# A minibinder's sheet against peptide deformylase

A glutamate projects from a helix of bacterial peptide deformylase, the enzyme that removes the formyl group from newly made proteins. Other acidic residues and hydrophobic patches lie nearby, and a 73-residue minibinder faces this surface with a four-stranded sheet. All the structures and binding verdicts here come from computation rather than laboratory measurement.

Target sequence: MAVLPIRLYGDPVLRAKAKKVEKFDEELREFIASMIETMHAAEGIGLAAPQVGVSRALCVIDVGLIEEGQLPKAFINPVIHASSQETDVREEGCLSIPGITEDVRRPQGIRLSYQDEFGVEHELECQGLLARVLQHEIDHLHGVFFTDKLSSIKRKMLSKKLRNIARDAQKEKA

Starting binder: MFEKLSEKELGEIIIKLLKEKGVDLKSAEILEKEQWSRRAISLIIRDENGRKWFLLLRYEGDELELVYYRRFR

The predicted pose of the binder on its target:
Amino acid sequence: MAVLPIRLYGDPVLRAKAKKVEKFDEELREFIASMIETMHAAEGIGLAAPQVGVSRALCVIDVGLIEEGQLPKAFINPVIHASSQETDVREEGCLSIPGITEDVRRPQGIRLSYQDEFGVEHELECQGLLARVLQHEIDHLHGVFFTDKLSSIKRKMLSKKLRNIARDAQKEKA
Amino acid sequence: MFEKLSEKELGEIIIKLLKEKGVDLKSAEILEKEQWSRRAISLIIRDENGRKWFLLLRYEGDELELVYYRRFR
Repeated sequence: MAVLPIRLYGDPVLRAKAKKVEKFDEELREFIASMIETMHAAEGIGLAAPQVGVSRALCVIDVGLIEEGQLPKAFINPVIHASSQETDVREEGCLSIPGITEDVRRPQGIRLSYQDEFGVEHELECQGLLARVLQHEIDHLHGVFFTDKLSSIKRKMLSKKLRNIARDAQKEKA
Repeated sequence: MFEKLSEKELGEIIIKLLKEKGVDLKSAEILEKEQWSRRAISLIIRDENGRKWFLLLRYEGDELELVYYRRFR
């Protein structure tokens, strides 16, 4: 398994609710390695399994780009348990929506649970950029894009560009 | 597959693979390794300057490939 094709906006897999991961075996860990490779090659900070056409409830984040001394990590079956009332605004982009970035308001901090690649349970409380990336990636596991979180005016301004991306992706599959 | 390589042999392969990526190390001491599958292993190494690196390696057929690398403190 190697660099995986990234699915673009309009692909139905990106709107589906991802399936819970139940087996923590070598196949899963090889898939996670391929996702880390794909994220690294695309110069992304995070990647969700639906974005490579696989409806599994997992994402990877290159935490080393966010916090010095950290490793790329897999977050499997993640569940956000709490979100801060304080919010911040940060520019977001998505490998599945090339050429579009926009400011998005999200909670500044979250508390979540997840499993690692060996199925060990973890709890994490974080804030700032890591919390931002986790929320973005977990949204993908629920079929939600950052563009869904924009104002109605911003979404209307982007609608033609989004349709163009979806149309062009369909032409390449044909 | 990784079970057939000594740590010294693996260190020499790591230096070669990183050089192909434009990273020129003189030494690579294996500090930690974790087997992910029969084909994939993660490593923490120390270079000649005492800096640590995280590496993810995978066999593609009979060849070892560097999947991910990043230096950290």

That glutamate is target E37. Every replacement is made in the binder, and each variant is compared with the parent sequence, the best design up to that point.

## The sheet's face and its fourth strand

What does W36F/R58E/V67I do across the first, third and fourth strands?

The variant is predicted to bind worse. In the parent, W36 lies against target R29, I32, A33 and I36, while R58 forms a salt bridge with target E37 and V67 touches it. The variant cannot be placed reliably. A smaller ring or an acid facing E37 could be responsible, but the replacements are not separated.

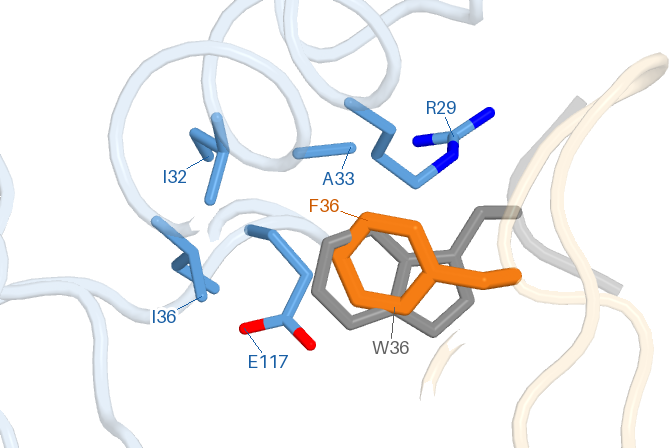
W36F near target R29, I32, A33 and I36, with the old side chain gray, the new one orange and target residues blue. Dashes in these pictures mark polar contacts in a single prediction; some don't hold up in repeat predictions, and the text doesn't count them.

How does Y68I/R70H fare on the fourth strand?

It scores below the parent. Binder Y68 contacts target I36, H40 and P72 and hydrogen-bonds to D62, with which binder R70 forms a salt bridge. No dependable pose emerges, perhaps because isoleucine has no hydroxyl and histidine is short and mostly uncharged.

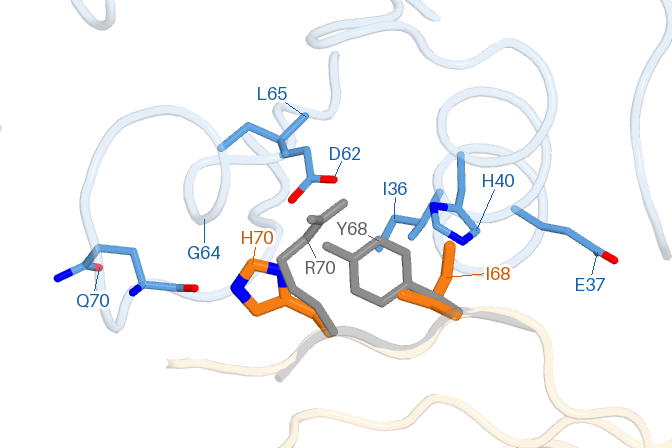
Y68I/R70H, overlaid on the parent's pose, near target I36, H40, D62 and L65.

And R58W alone, on the third strand?

Predicted binding is about the same. The salt bridge to target E37 gives way to contact with target M1, E30 and A33, and binder E65 no longer sits close to the like charge of E37. These gains may offset the loss.

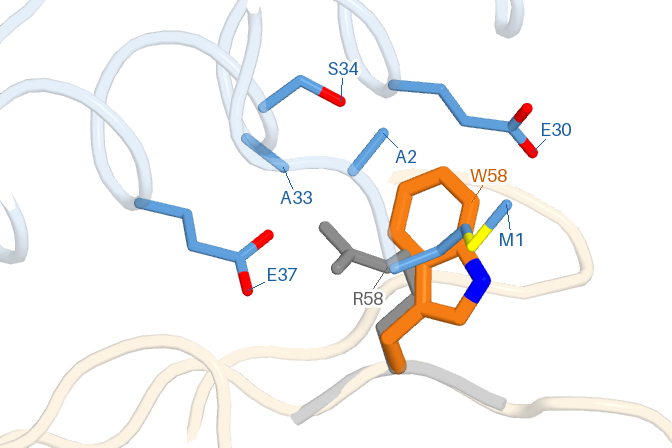
R58W among target M1, E30, A33 and E37.

What follows from Y68W, a larger ring on the fourth strand?

This is expected to be a weaker binder, and its placement is uncertain. As a lone replacement, it shows that an aromatic ring is not sufficient here. Tryptophan may fit poorly among target I36, H40 and P72, or miss tyrosine's hydrogen bond to D62.

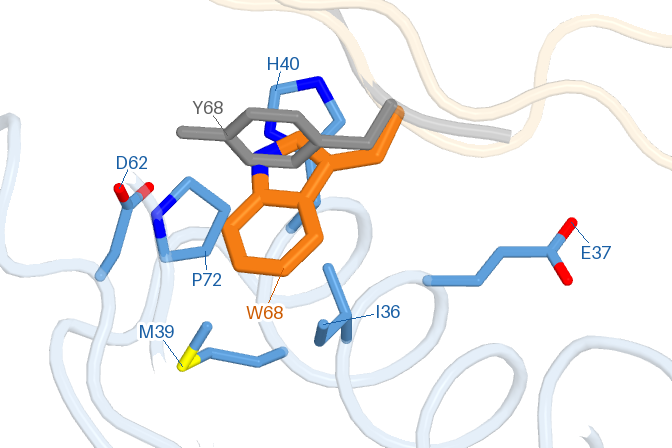
Y68W, overlaid on the parent's pose, near target I36, H40, D62 and P72.

What about E60Y/V67K, on the third and fourth strands?

The predicted effect is negative. Binder E60 only grazes target M1 and A2, and V67 rests against target E37. Lysine might seem suited to that acid, but without a trustworthy pose the contacts cannot explain the result.

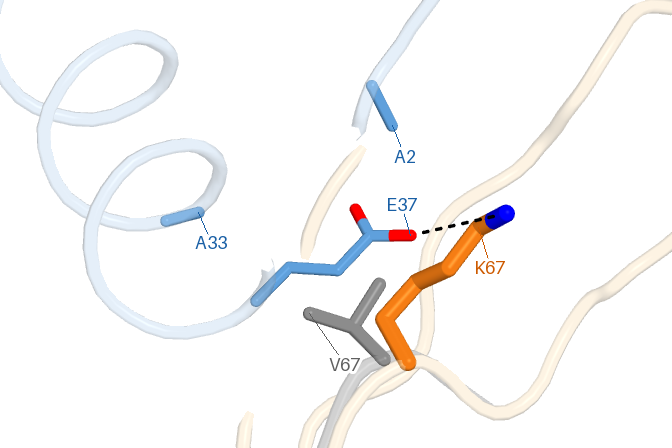
V67K near target A2, A33 and E37.

Where does W36R/R58Y/V67Y leave the design?

It scores below the parent, with no reliable pose. The variant removes both the tryptophan lying along the target helix and the arginine paired with target E37. An arginine at binder position 36 might also be repelled by target R29, though no single cause is isolated.

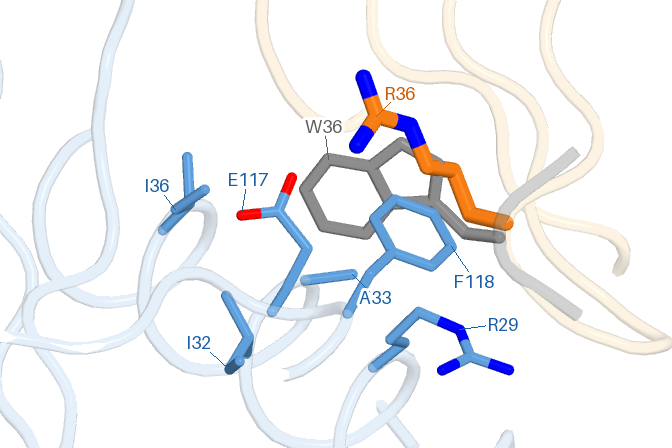
W36R, overlaid on the parent's pose, near target R29, I32, A33 and I36.

What comes of E34D/Q35L/R58H, on the first and third strands?

The variant scores level with the parent, but in a different pose. Binder positions 34 and 35 lose touch with target F118, while H58 hydrogen-bonds to the backbone of target R15 and lies against A16 and K17. The tie therefore says little about histidine at the original site.

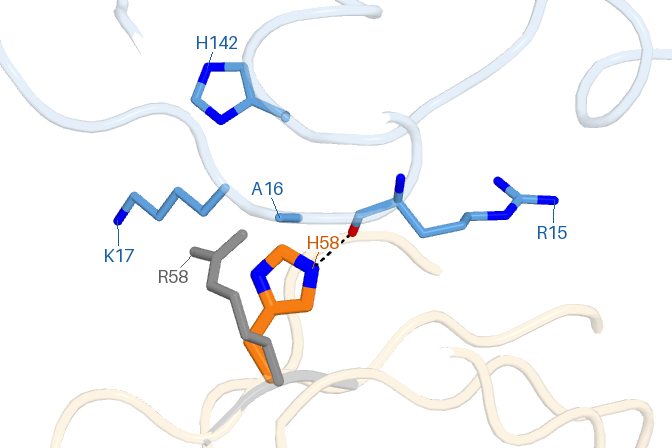
R58H, with the old binder overlaid on the new pose, near target R15, A16 and K17.

How does S37H/R58L/Y69L compare?

It is predicted to bind worse, and its position is unresolved. Binder S37, on the first strand, hydrogen-bonds to target E30, and R58 pairs with target E37, whereas Y69 only brushes target H40. Disturbing both polar links may be the cost.

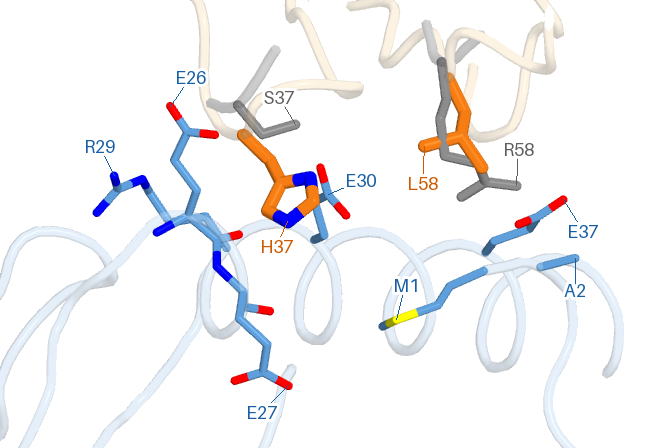
S37H/R58L, overlaid on the parent's pose, near target E26, E30 and E37.

## The target's loop and the helix flank

What happens with F54R, on the third strand?

It is predicted to bind far better and becomes the parent sequence. Phenylalanine lay against target L71 and P72. Arginine keeps the L71 contact and adds a hydrogen bond to the backbone of target G69, suggesting that this loop suits a long side chain with a polar tip. Elsewhere, binder R38 gains contact with target E26, while W36 loses its hold on target I36 and its backbone hydrogen bond to R29.

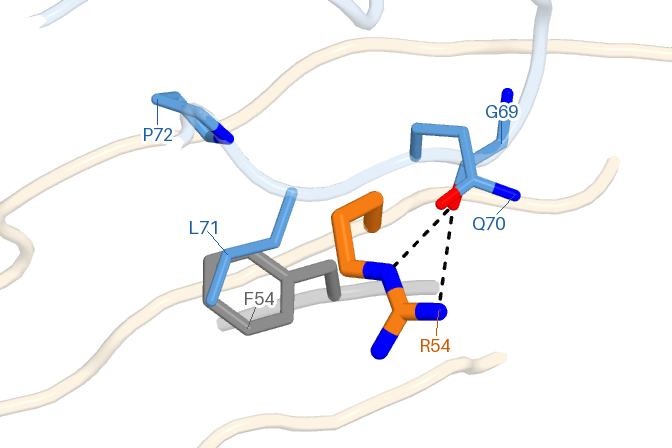
F54R beside target G69, Q70, L71 and P72.

What does S42D/L56F bring to the second and third strands?

The predicted effect is neutral. Both positions move from glancing to firmer contact, D42 with target L71 and F56 with target A33, I36 and L71. Binder W36 loses contact with A33, however, so the packing may simply be redistributed.

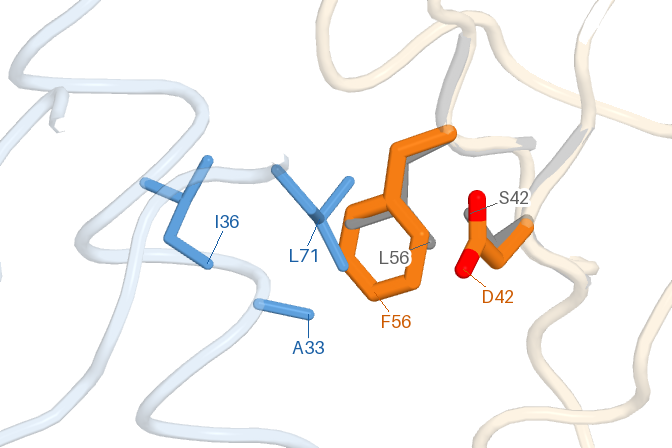
S42D/L56F near target A33, I36 and L71.

And S37G/E65D, which shortens side chains on the first and fourth strands?

This variant scores about the same as its parent. Glycine gives up most of serine's contact with target R29, and D65 still holds a negative charge near target E37. Shortening the acid apparently leaves that mismatch in place.

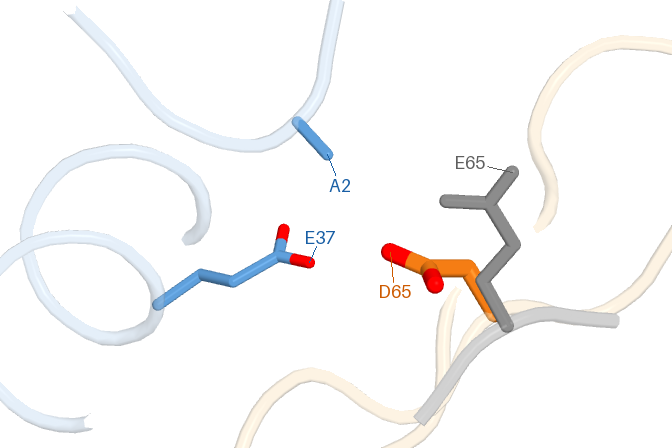
E65D near target A2 and E37.

## The binder's loops and neighboring strands

How does S37N/R38N/F72Y turn out?

It is expected to be a much weaker binder, with no credible pose. In the parent, S37 touches target R29, loop residue R38 makes a backbone hydrogen bond with target E26, and F72 lies against target E68 and G69. Both ends of the interface change together, leaving the cause open.

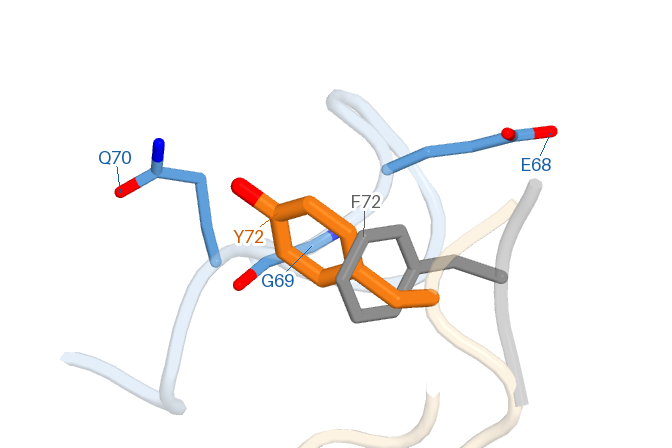
F72Y, overlaid on the parent's pose, beside target E68, G69 and Q70.

What is the result of L55R/R58Q/R70E, on the third and fourth strands?

It scores far below the parent and cannot be placed with assurance. Binder L55 hardly reaches the target, but R58 and R70 form salt bridges with target E37 and D62, respectively. Neutralizing one charge and reversing the other plausibly suits this acidic surface poorly.

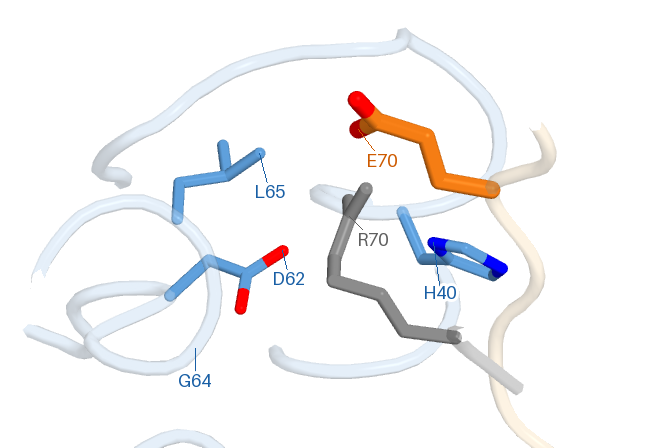
R70E, overlaid on the parent's pose, near target H40, D62, G64 and L65.

What about R38E/E48D, both in loops?

The predicted effect is positive, and both replacements are carried forward. Binder E38 still touches target E26 and now forms a salt bridge with target R29, although binder R39 loses its bridge to target E30. Position 48 makes no lasting contact before or after, so R38E is the likelier contributor, though it is not tested alone.

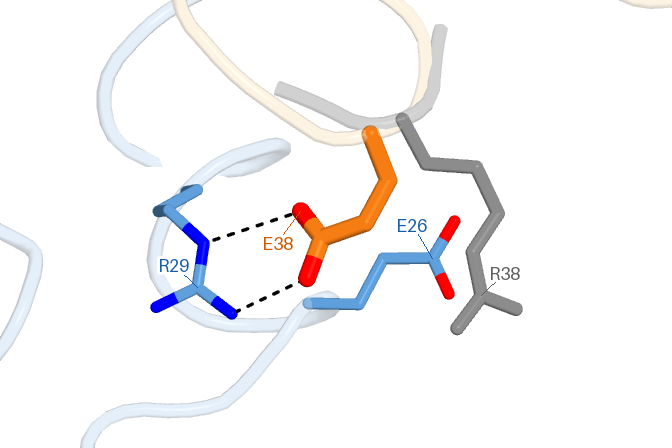
R38E near target E26 and R29.

What does Y68F/R70L/F72M do to the fourth strand?

The variant is predicted to bind much worse, and no pose is convincing. It removes the hydroxyl and the positive charge that engage target D62, along with the ring against target E68 and G69. Hydrophobic side chains alone probably cannot satisfy this partly polar patch.

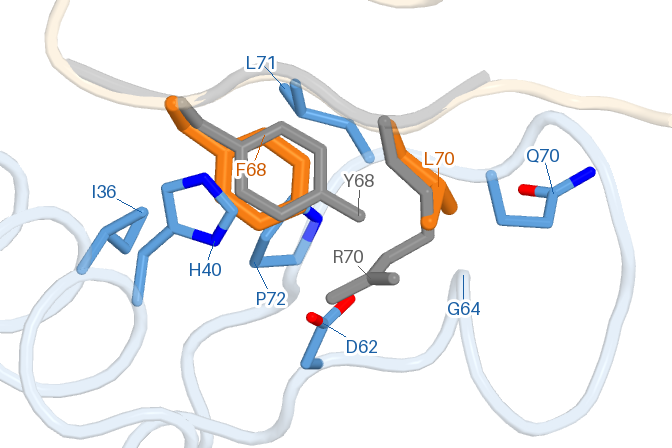
Y68F/R70L, overlaid on the parent's pose, near target I36, H40, D62 and P72.

## Across the four strands

How does E34R/L56F/V67K fare?

It is expected to be a stronger binder and becomes the parent sequence. The pose shifts: R34 gains a salt bridge with target E117, K67 gains one with target E37, and F56 moves from target L71 to A33, I36, E37 and H40. Binder W36 trades target R29 and L71 for I36 and P72. Better charge matching may help, but L56F earlier appeared in a tie and V67K in a loss, so the credit belongs to the combination.

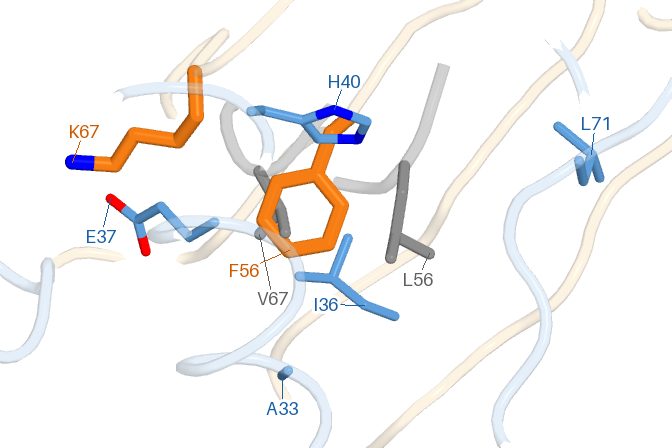
L56F/V67K among target A33, I36, E37, H40 and L71.

What follows from R39K/A40S/S42E, in a loop and the second strand?

It scores far below the parent, without a dependable pose. Binder R39 touches target E30, A40 skims target A33, and S42 rests against target L71. Aspartate at position 42 was tolerated alongside L56F, so negative charge alone is a doubtful explanation, and the contacts offer no clear alternative.

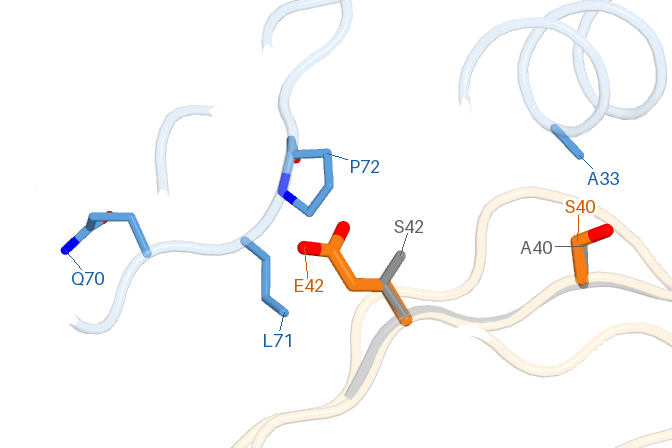
A40S/S42E, overlaid on the parent's pose, near target A33, L71 and P72.

And I44N/R58L/F72L, on the second, third and fourth strands?

This variant is predicted to bind worse. N44 keeps contact with target L71 and adds a hydrogen bond to the backbone of target Q70. But L58 loses arginine's salt bridges to target E30 and E37 and its hydrogen bond to S34, and L72 withdraws from target E68 and G69. These losses likely outweigh the gain.

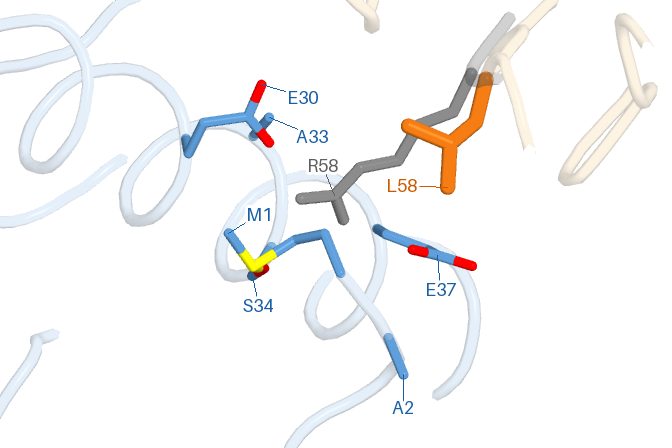
R58L near target M1, E30, A33, S34 and E37.

## The resulting interface

The best design combines E34R/R38E/E48D/F54R/L56F/V67K. It is predicted to bind far better than the starting binder, with a confidently modelled interface.

Final binder: MFEKLSEKELGEIIIKLLKEKGVDLKSAEILEKRQWSERAISLIIRDDNGRKWRLFLRYEGDELELKYYRRFR

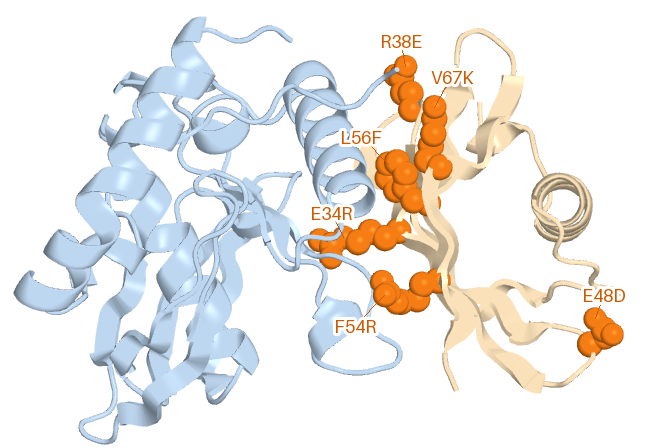
The whole final complex, with the target pale blue, the binder pale orange and side chains that differ from the start as orange spheres.

## What does this target want from a binder?

The predictions favor long, positively charged side chains facing the target's acids. The clearest case is binder R54, the only lone replacement with a predicted gain, which first reaches the backbone of target G69 and in the final model pairs with D62. Binder R58 bridges target E30 and E37, K67 also pairs with E37, and R34 reaches E117. Binder E38 is a retained acid, although its bridge to target R29 is absent from the final model.

They also favor aromatic packing among those charges, with binder W36 and F56 over target A33 and I36, Y68 against target H40, and F72 against target E68 and G69.

They disfavor tryptophan at binder position 68 and, on the evidence of combined replacements, stripping the polar groups from Y68 and R70. Variants with glutamate, glutamine, leucine or tyrosine at position 58 also score lower, always alongside other replacements, while tryptophan there breaks even in the starting design, apparently by trading charge pairing for packing.